Substitutions in a minibinder against an Atopobium MarR family regulator

The target was a MarR family transcriptional regulator from Atopobium.

Target sequence: MFSVEKTEEVKATMPHNKDATSHNEAAAPRDQRALQQSGRFERFVGLIAQINKEIQRLKAQHMAQFDLRGTDVMCLVCLRKHPEGIPAADIARSISVDRALVSRSIHSLRTSGLVASDEREDTGTYRRPVFLTEKGKALATQVNGIIAKMVNKVDRDLAQDDVAVMYRVLTQILENLTAL

Starting binder sequence: SEKVRARLAERLERYRSLYKILRARAEENGEEPEEEEEEEEEEEDGGPYTTPQALKMLEEALEMAANALKNPEKKDEAYDALWEAEALIERLQ

Predicted complex (target, then binder):
Amino acid sequence: MFSVEKTEEVKATMPHNKDATSHNEAAAPRDQRALQQSGRFERFVGLIAQINKEIQRLKAQHMAQFDLRGTDVMCLVCLRKHPEGIPAADIARSISVDRALVSRSIHSLRTSGLVASDEREDTGTYRRPVFLTEKGKALATQVNGIIAKMVNKVDRDLAQDDVAVMYRVLTQILENLTAL
Amino acid sequence: SEKVRARLAERLERYRSLYKILRARAEENGEEPEEEEEEEEEEEDGGPYTTPQALKMLEEALEMAANALKNPEKKDEAYDALWEAEALIERLQ
């Protein structure tokens, strides 16, 4: 997953830097500069949309066999990290997912026998630790293994420096967009 | 215990009353859920949901809570459903 440098147009190698490329705007055609910037933004948006579509396809392909939604998967991965249990409210905070959606997932996982809570009657609802059952642990391990394999394939042939720059740039872009 | 189930039943009734108010408000705004509209799959990874979707989820959560309260073995499911309902009410207000 890249967007470290603007790749040039099709087939063109990376431009010699500072030379002919994105620094070649003329002021008199401010419409041209705006069109170039708009075109670059459209390419960025299109790339992000295609990456997201492929991610959603892979998630659906690999998780459909378990009858799990995306939030279910995120909850299982989180619960696997907390064998002692973790309250549902803390799950929602940890995975940054809306509380209602996490609650819906926890309910579904409980109904399937994958999670449980302490049976004490006086414990508050969202403060009661939720933990994986033995069935839930087995499924969470399978799911985690599938995720790890996908990550390894997606990261194939990526240099560590490029990945670091990618995260920094994407984080900055997200902050800029959120501020709009 | 019977006390816990009674408290949960009271919460359920309060949330049902709030649901009626919120649904009526949404109906005036043209945001109520449509019947027979094919339900989309859940938004990707906890993405945003609309007011009609939230109302439908709230109705389902209240039904789940009511059903769970009929079975003492499903107290945890009643807690989960009411917690979901609470979150949806907060979002809808």

All structures and binding outcomes described here were predicted by computation, and none was measured.

1. V4I left predicted affinity about where it was. Val4, in the binder's first helix, had only grazed the target's Asp122, and isoleucine made no lasting contact with the target. An extra carbon this far out on the edge probably had little to act on, and the starting design remained the baseline.

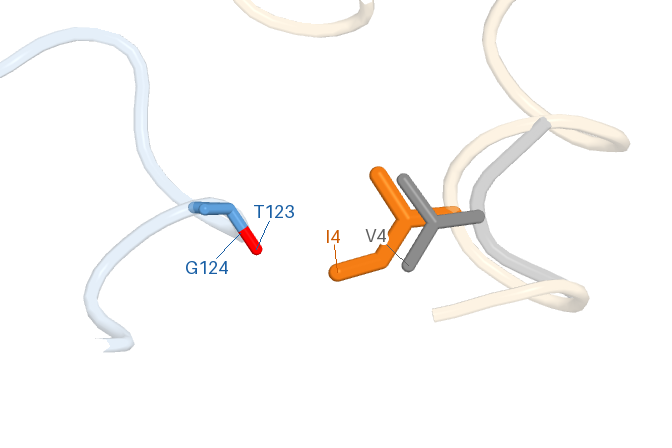
V4I near the target's Thr123 and Gly124, with the old binder laid onto the new pose, the old side chain in gray, the new one in orange and target residues in blue. Each close-up shows one of several predicted models, with close polar atoms joined by dashes; only those that persist from model to model count as bonds in the text.

2. With E43I, the binder was predicted to bind more tightly. Glu43, in the second helix, had no stable partner on the target, whereas Ile43 packed against the target's Leu101. Elsewhere, the binder's Tyr79 came to rest against the target's Tyr126. A nonpolar side chain probably suited the neighborhood of a leucine better than a charged one that prefers to stay in water. This design became the baseline.

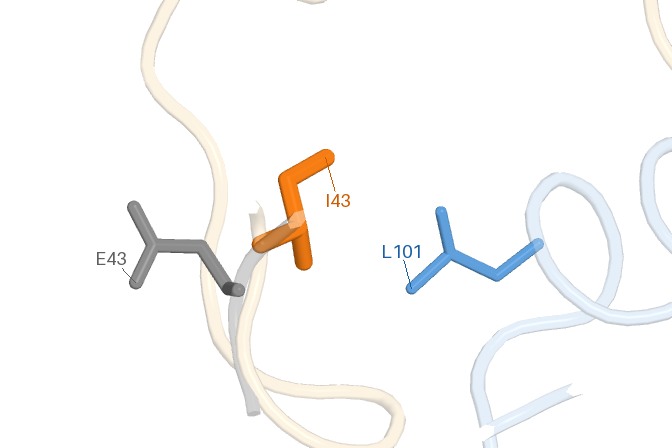
E43I shown with the target's Leu101.

3. P48N made no real difference to predicted binding. Neither proline nor asparagine held on to the target from this position in a binder loop, and the loop apparently did not need proline's rigidity. The substitution was not kept.

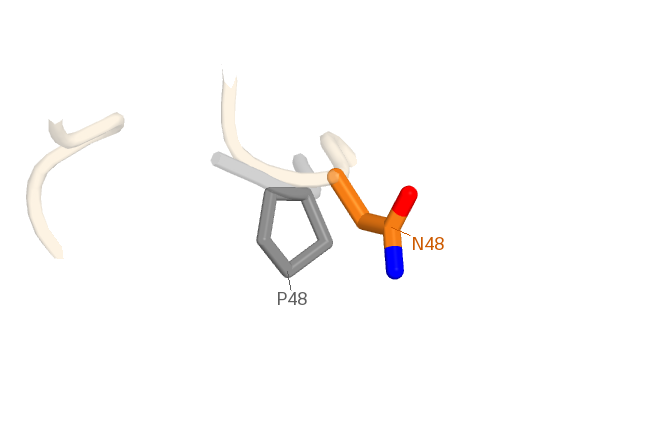
P48N, with no target residue near enough to be drawn.

4. D45N increased predicted affinity. Asp45, in the second helix, had formed a salt bridge with the target's Lys59, while the neutral Asn45 lay against the target's Gln56 instead. Next door, the binder's Glu44 gained packing on the target's Arg69 and main-chain hydrogen bonds with Gly70 and Thr71. Removing a charge from this very acidic stretch may have let its backbone settle against the target, which could have outweighed the lost salt bridge. The baseline now carried E43I/D45N.

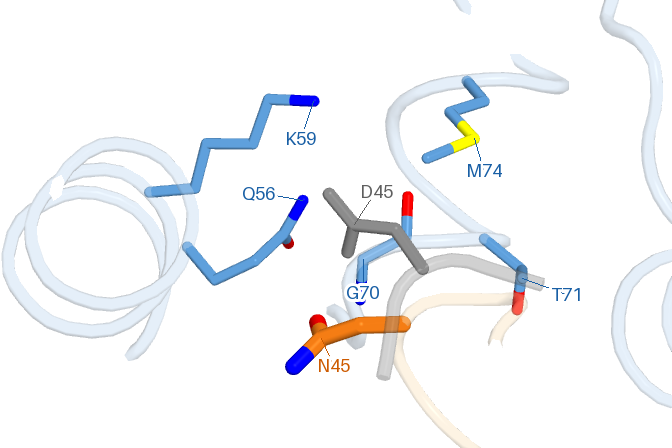
D45N among the target's Gln56, Lys59, Gly70, Thr71 and Met74.

5. R7P was predicted to be harmless, though it brought no gain. Arg7, in the first helix, had just brushed the target's Thr123, and proline had no steady contact. The binder's Glu77 also stopped packing on the target's Arg110, and its Tyr79 let go of Arg128 and the Gly124 backbone. Proline usually disrupts helices, so the tolerance suggests that this part of the binder contributed little to the modelled binding. The baseline kept its arginine.

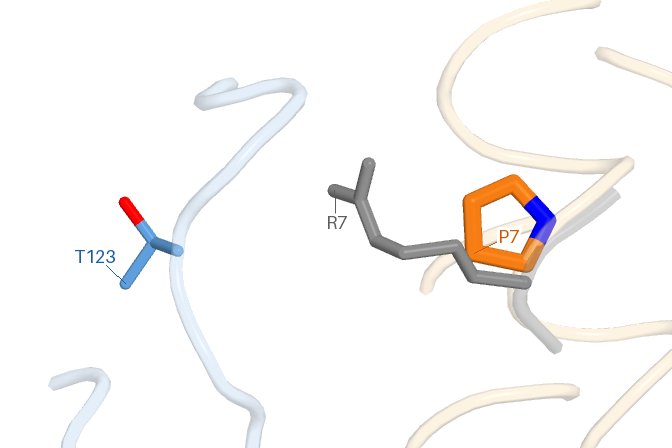
R7P beside the target's Thr123.

6. Predicted affinity was essentially unchanged by D76E. Asp76, in the fourth helix, had formed salt bridges with the target's Arg110 and Arg128. The longer glutamate kept the bridge to Arg128 and still packed on Arg110, but no longer paired with its charge, and the binder's Glu77 lost its packing on Arg110. Either acid seemed adequate beside these arginines, and Asp76 stayed.

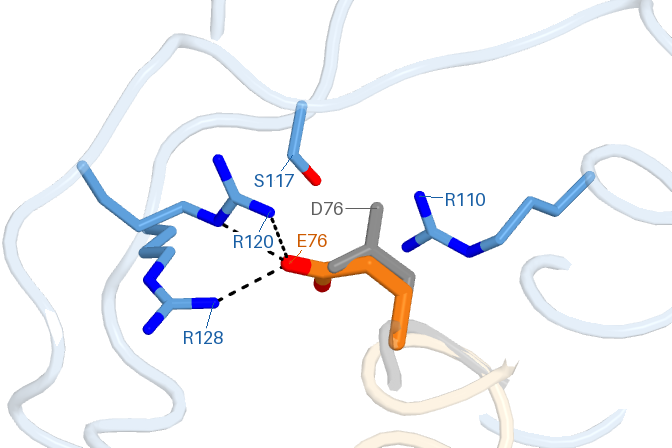
D76E with the target's Arg110, Ser117, Arg120 and Arg128.

7. A87E was predicted to be very harmful. Ala87, in the fourth helix, had sat against the target's Arg99 and Ala100. Glutamate kept those contacts and even added a salt bridge with Arg99, but the binder's Glu44 lost its hydrogen bonds to the target's Gly70 and Thr71. A plausible reading is that a larger, charged side chain fitted poorly in a snug spot and shifted the binder enough to disturb another patch. The baseline retained Ala87.

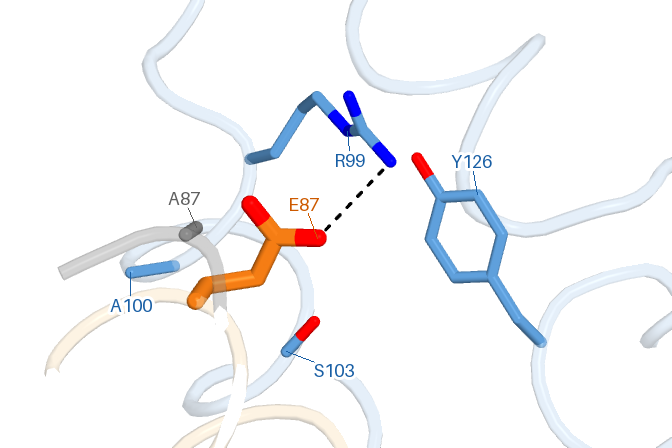
A87E with the target's Arg99, Ala100, Ser103 and Tyr126.

8. The D80N variant was predicted to bind more weakly. Asp80, in the fourth helix, had a salt bridge with the target's Arg110, packed on His107 and hydrogen-bonded to Ser103 through its own backbone. Asparagine kept the last two interactions and added further hydrogen bonding to Ser103, but the salt bridge was gone. The binder's Asn45, Glu77 and Tyr79 also lost contacts with the target's Gln56, Arg110 and Gly124, respectively. Since the two side chains are so alike in shape, the missing charge was the likeliest cause. The substitution was dropped.

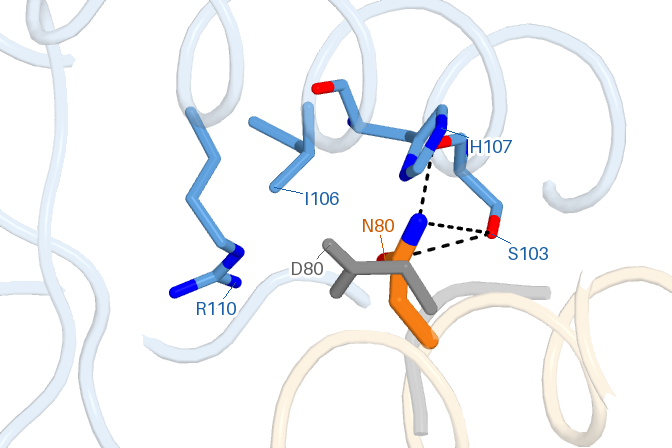
D80N with the target's Ser103, Ile106, His107 and Arg110.

9. E44Q came out neutral for predicted binding. At this second-helix position, glutamine gave up the salt bridge with the target's Arg69, but still packed on that residue and kept the backbone hydrogen bonds to Gly70 and Thr71. The useful interactions here therefore seemed to depend little on charge. Glu44 remained in the baseline.

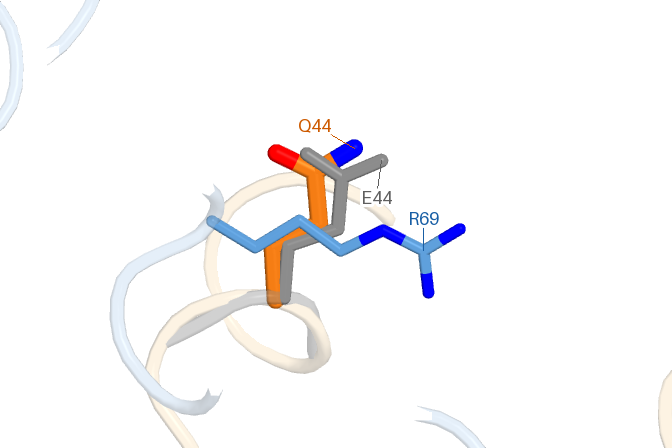
E44Q next to the target's Arg69.

10. Predicted affinity decreased with D80S. The short serine made only glancing contact with the target's Ser103 and His107, and lacked aspartate's salt bridge to Arg110. The binder's Asp76 also came away from Arg110, and its Ile43 from the target's Leu101. Asparagine and serine differ in size but are both uncharged, which strengthened the inference that position 80 needed its negative charge. Asp80 was retained.

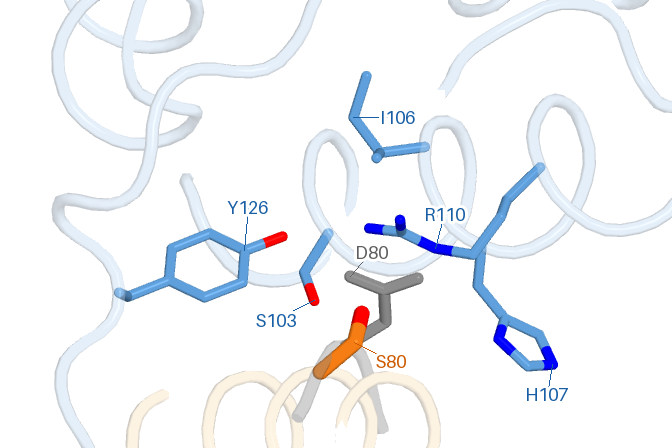
D80S with the target's Ser103, Ile106, His107, Arg110 and Tyr126.

11. For L88A, the prediction was much weaker binding. Leu88, in the fourth helix, had packed on the target's Ala100, which alanine could hardly reach. The binder's Met57 picked up contact with Ala100, but its Tyr79 lost the target's Gly124 and Arg128, and its Asp80 no longer packed on His107. Leucine's bulk probably filled the space over the small target alanine, and may also have supported the binder's own fold. The baseline was unchanged.

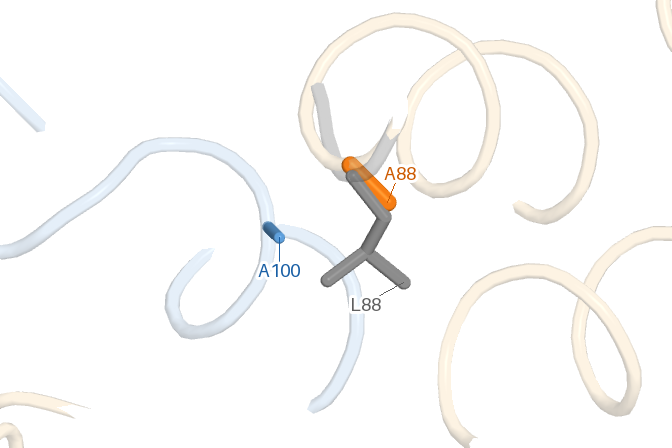
L88A opposite the target's Ala100.

12. E84Y was predicted to be helpful. Glu84, in the fourth helix, had packed on the target's Ala100, Ser103 and Arg104, with a salt bridge to Arg104 and a backbone hydrogen bond to Ser103. Tyrosine kept the packing without either polar interaction, and the binder's Asp80 gained contact with the target's Ile106. Meanwhile, the binder's Met57 and Glu60 lost their hold on Arg104, and its Glu44 lost a hydrogen bond to the target's Thr71. The broad aromatic ring probably covered this stretch of target helix well enough to more than repay those losses. The new baseline was E43I/D45N/E84Y.

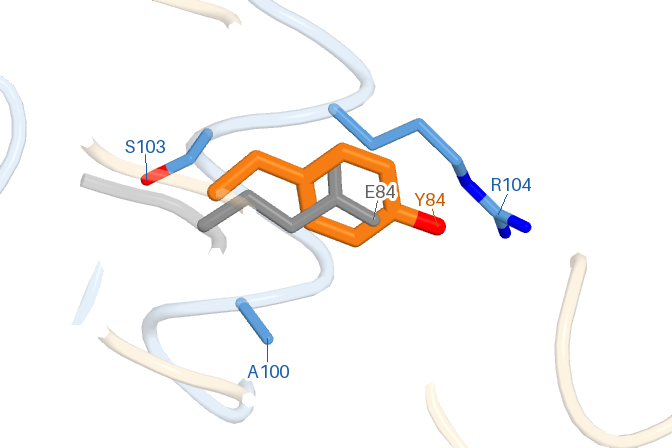
E84Y against the target's Ala100, Ser103 and Arg104.

13. Y49G lowered predicted affinity. From a binder loop, Tyr49 had packed on the target's Asp98 and Leu101 and hydrogen-bonded to Asp98, and glycine did none of this. The neighboring segment changed partners: the binder's Asn45 met the target's Val97 and Asp98, while its Glu44 left Arg69, Gly70 and Thr71. A new backbone hydrogen bond from the binder's Glu77 to the target's His107 also appeared. The tyrosine probably both covered target surface and held the loop in position, and it stayed in the baseline.

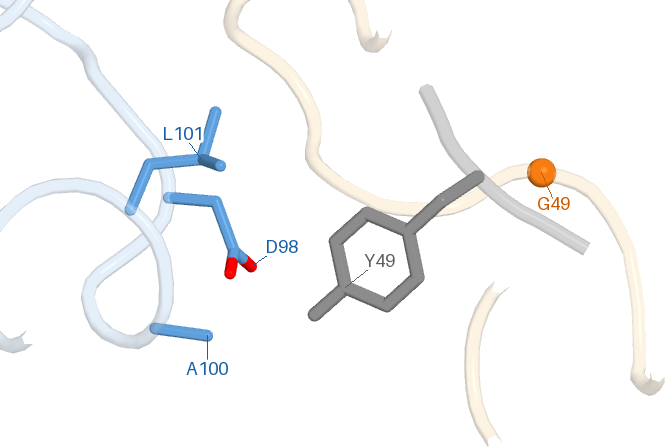
Y49G with the target's Asp98, Ala100 and Leu101.

14. E77L had no appreciable effect on predicted affinity. Glu77, in the fourth helix, had packed on the target's Arg110 without forming a salt bridge. Leucine kept that packing and also reached the target's His107. The position apparently needed no charge, yet gained little from extra nonpolar contact, so the substitution was not carried forward.

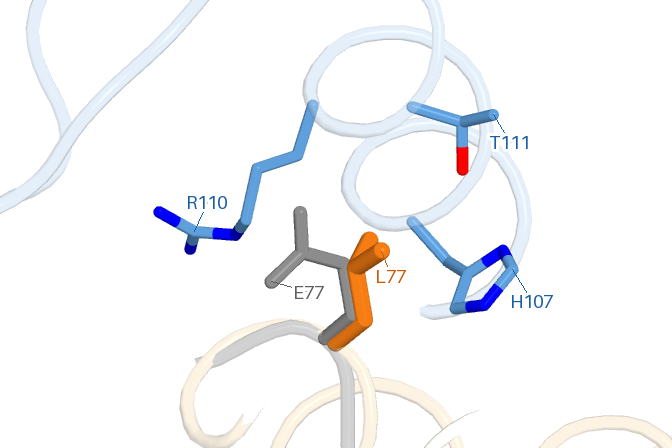
E77L with the target's His107, Arg110 and Thr111.

15. M64D caused a large decrease in predicted affinity. Met64, in the third helix, had packed on the target's His107, and aspartate still touched it. The binder's Asp80 lost contact with the target's Ile106, while its Glu39 gained a salt bridge to Arg104 and its Glu77 a backbone hydrogen bond to His107. These shifts did not explain so large a drop. Possibly a short, charged side chain was costly to bury where a flexible, nonpolar one had been. Met64 was kept.

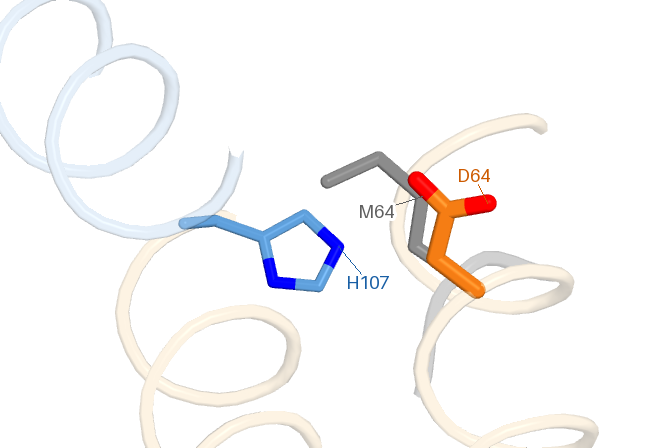
M64D beside the target's His107.

16. The I43A variant was predicted to bind about as tightly as the baseline. Alanine still packed on the target's Leu101, and the binder's Glu40 gained a salt bridge with the target's Arg104. This suggested that the gain in round 2 came more from replacing glutamate with something nonpolar than from isoleucine's size. The baseline kept Ile43.

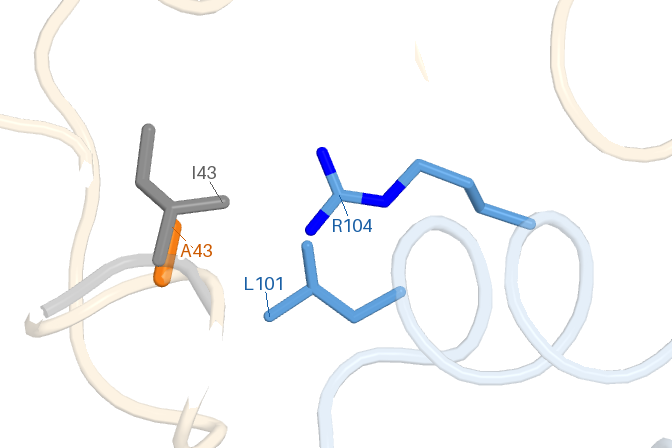
I43A with the target's Leu101 and Arg104.

The best design overall was E43I/D45N/E84Y. It was predicted to bind far more tightly than the starting binder, and its interface was modelled with confidence.

Final binder sequence: SEKVRARLAERLERYRSLYKILRARAEENGEEPEEEEEEEEEIENGGPYTTPQALKMLEEALEMAANALKNPEKKDEAYDALWYAEALIERLQ

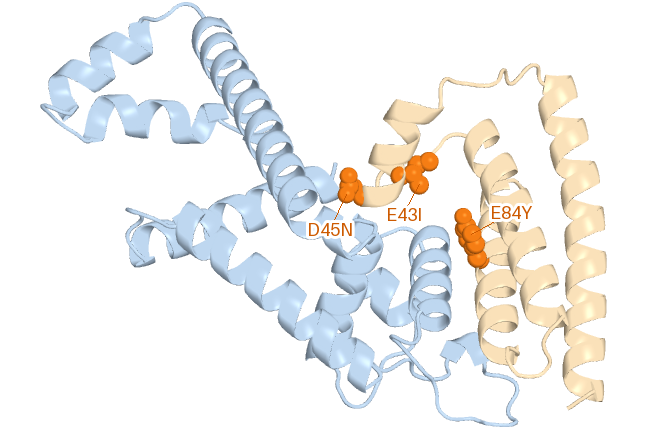
The whole final complex, with the target in pale blue, the binder in pale orange and the side chains that differ from the start as orange spheres.

Taken together, the predictions favored a binder whose fourth helix packed closely along the target's helix from Arg99 to Arg110. That meant an aromatic side chain at binder position 84, a small one at 87, a bulky nonpolar one at 88 and a negative charge at 80 facing the target's Arg110. Either acid served at binder position 76, and either glutamate or leucine at 77. The binder's Trp83, against the target's Arg99, Ser103 and Tyr126, also belonged to this interface, as did its Tyr79 on Thr125 and Glu90 on Arg99, but none of these was varied.

Around that helix, the predictions favored methionine at binder position 64 against the target's His107, tyrosine at 49 against Asp98 and Leu101, and a nonpolar residue at 43, where even alanine sufficed. Binder position 44 worked with glutamate or glutamine, apparently through its backbone bonds to the target's Gly70 and Thr71. Asparagine was preferred to aspartate at 45, although it held no steady contact in the final model.

The changes to avoid, according to the predictions, were stripping the large side chains from binder positions 49 and 88, neutralizing position 80, and putting an acid at 64 or 87. Despite the many arginines on this face of the target, a salt bridge was no guarantee of tighter predicted binding, and close packing often appeared to matter more.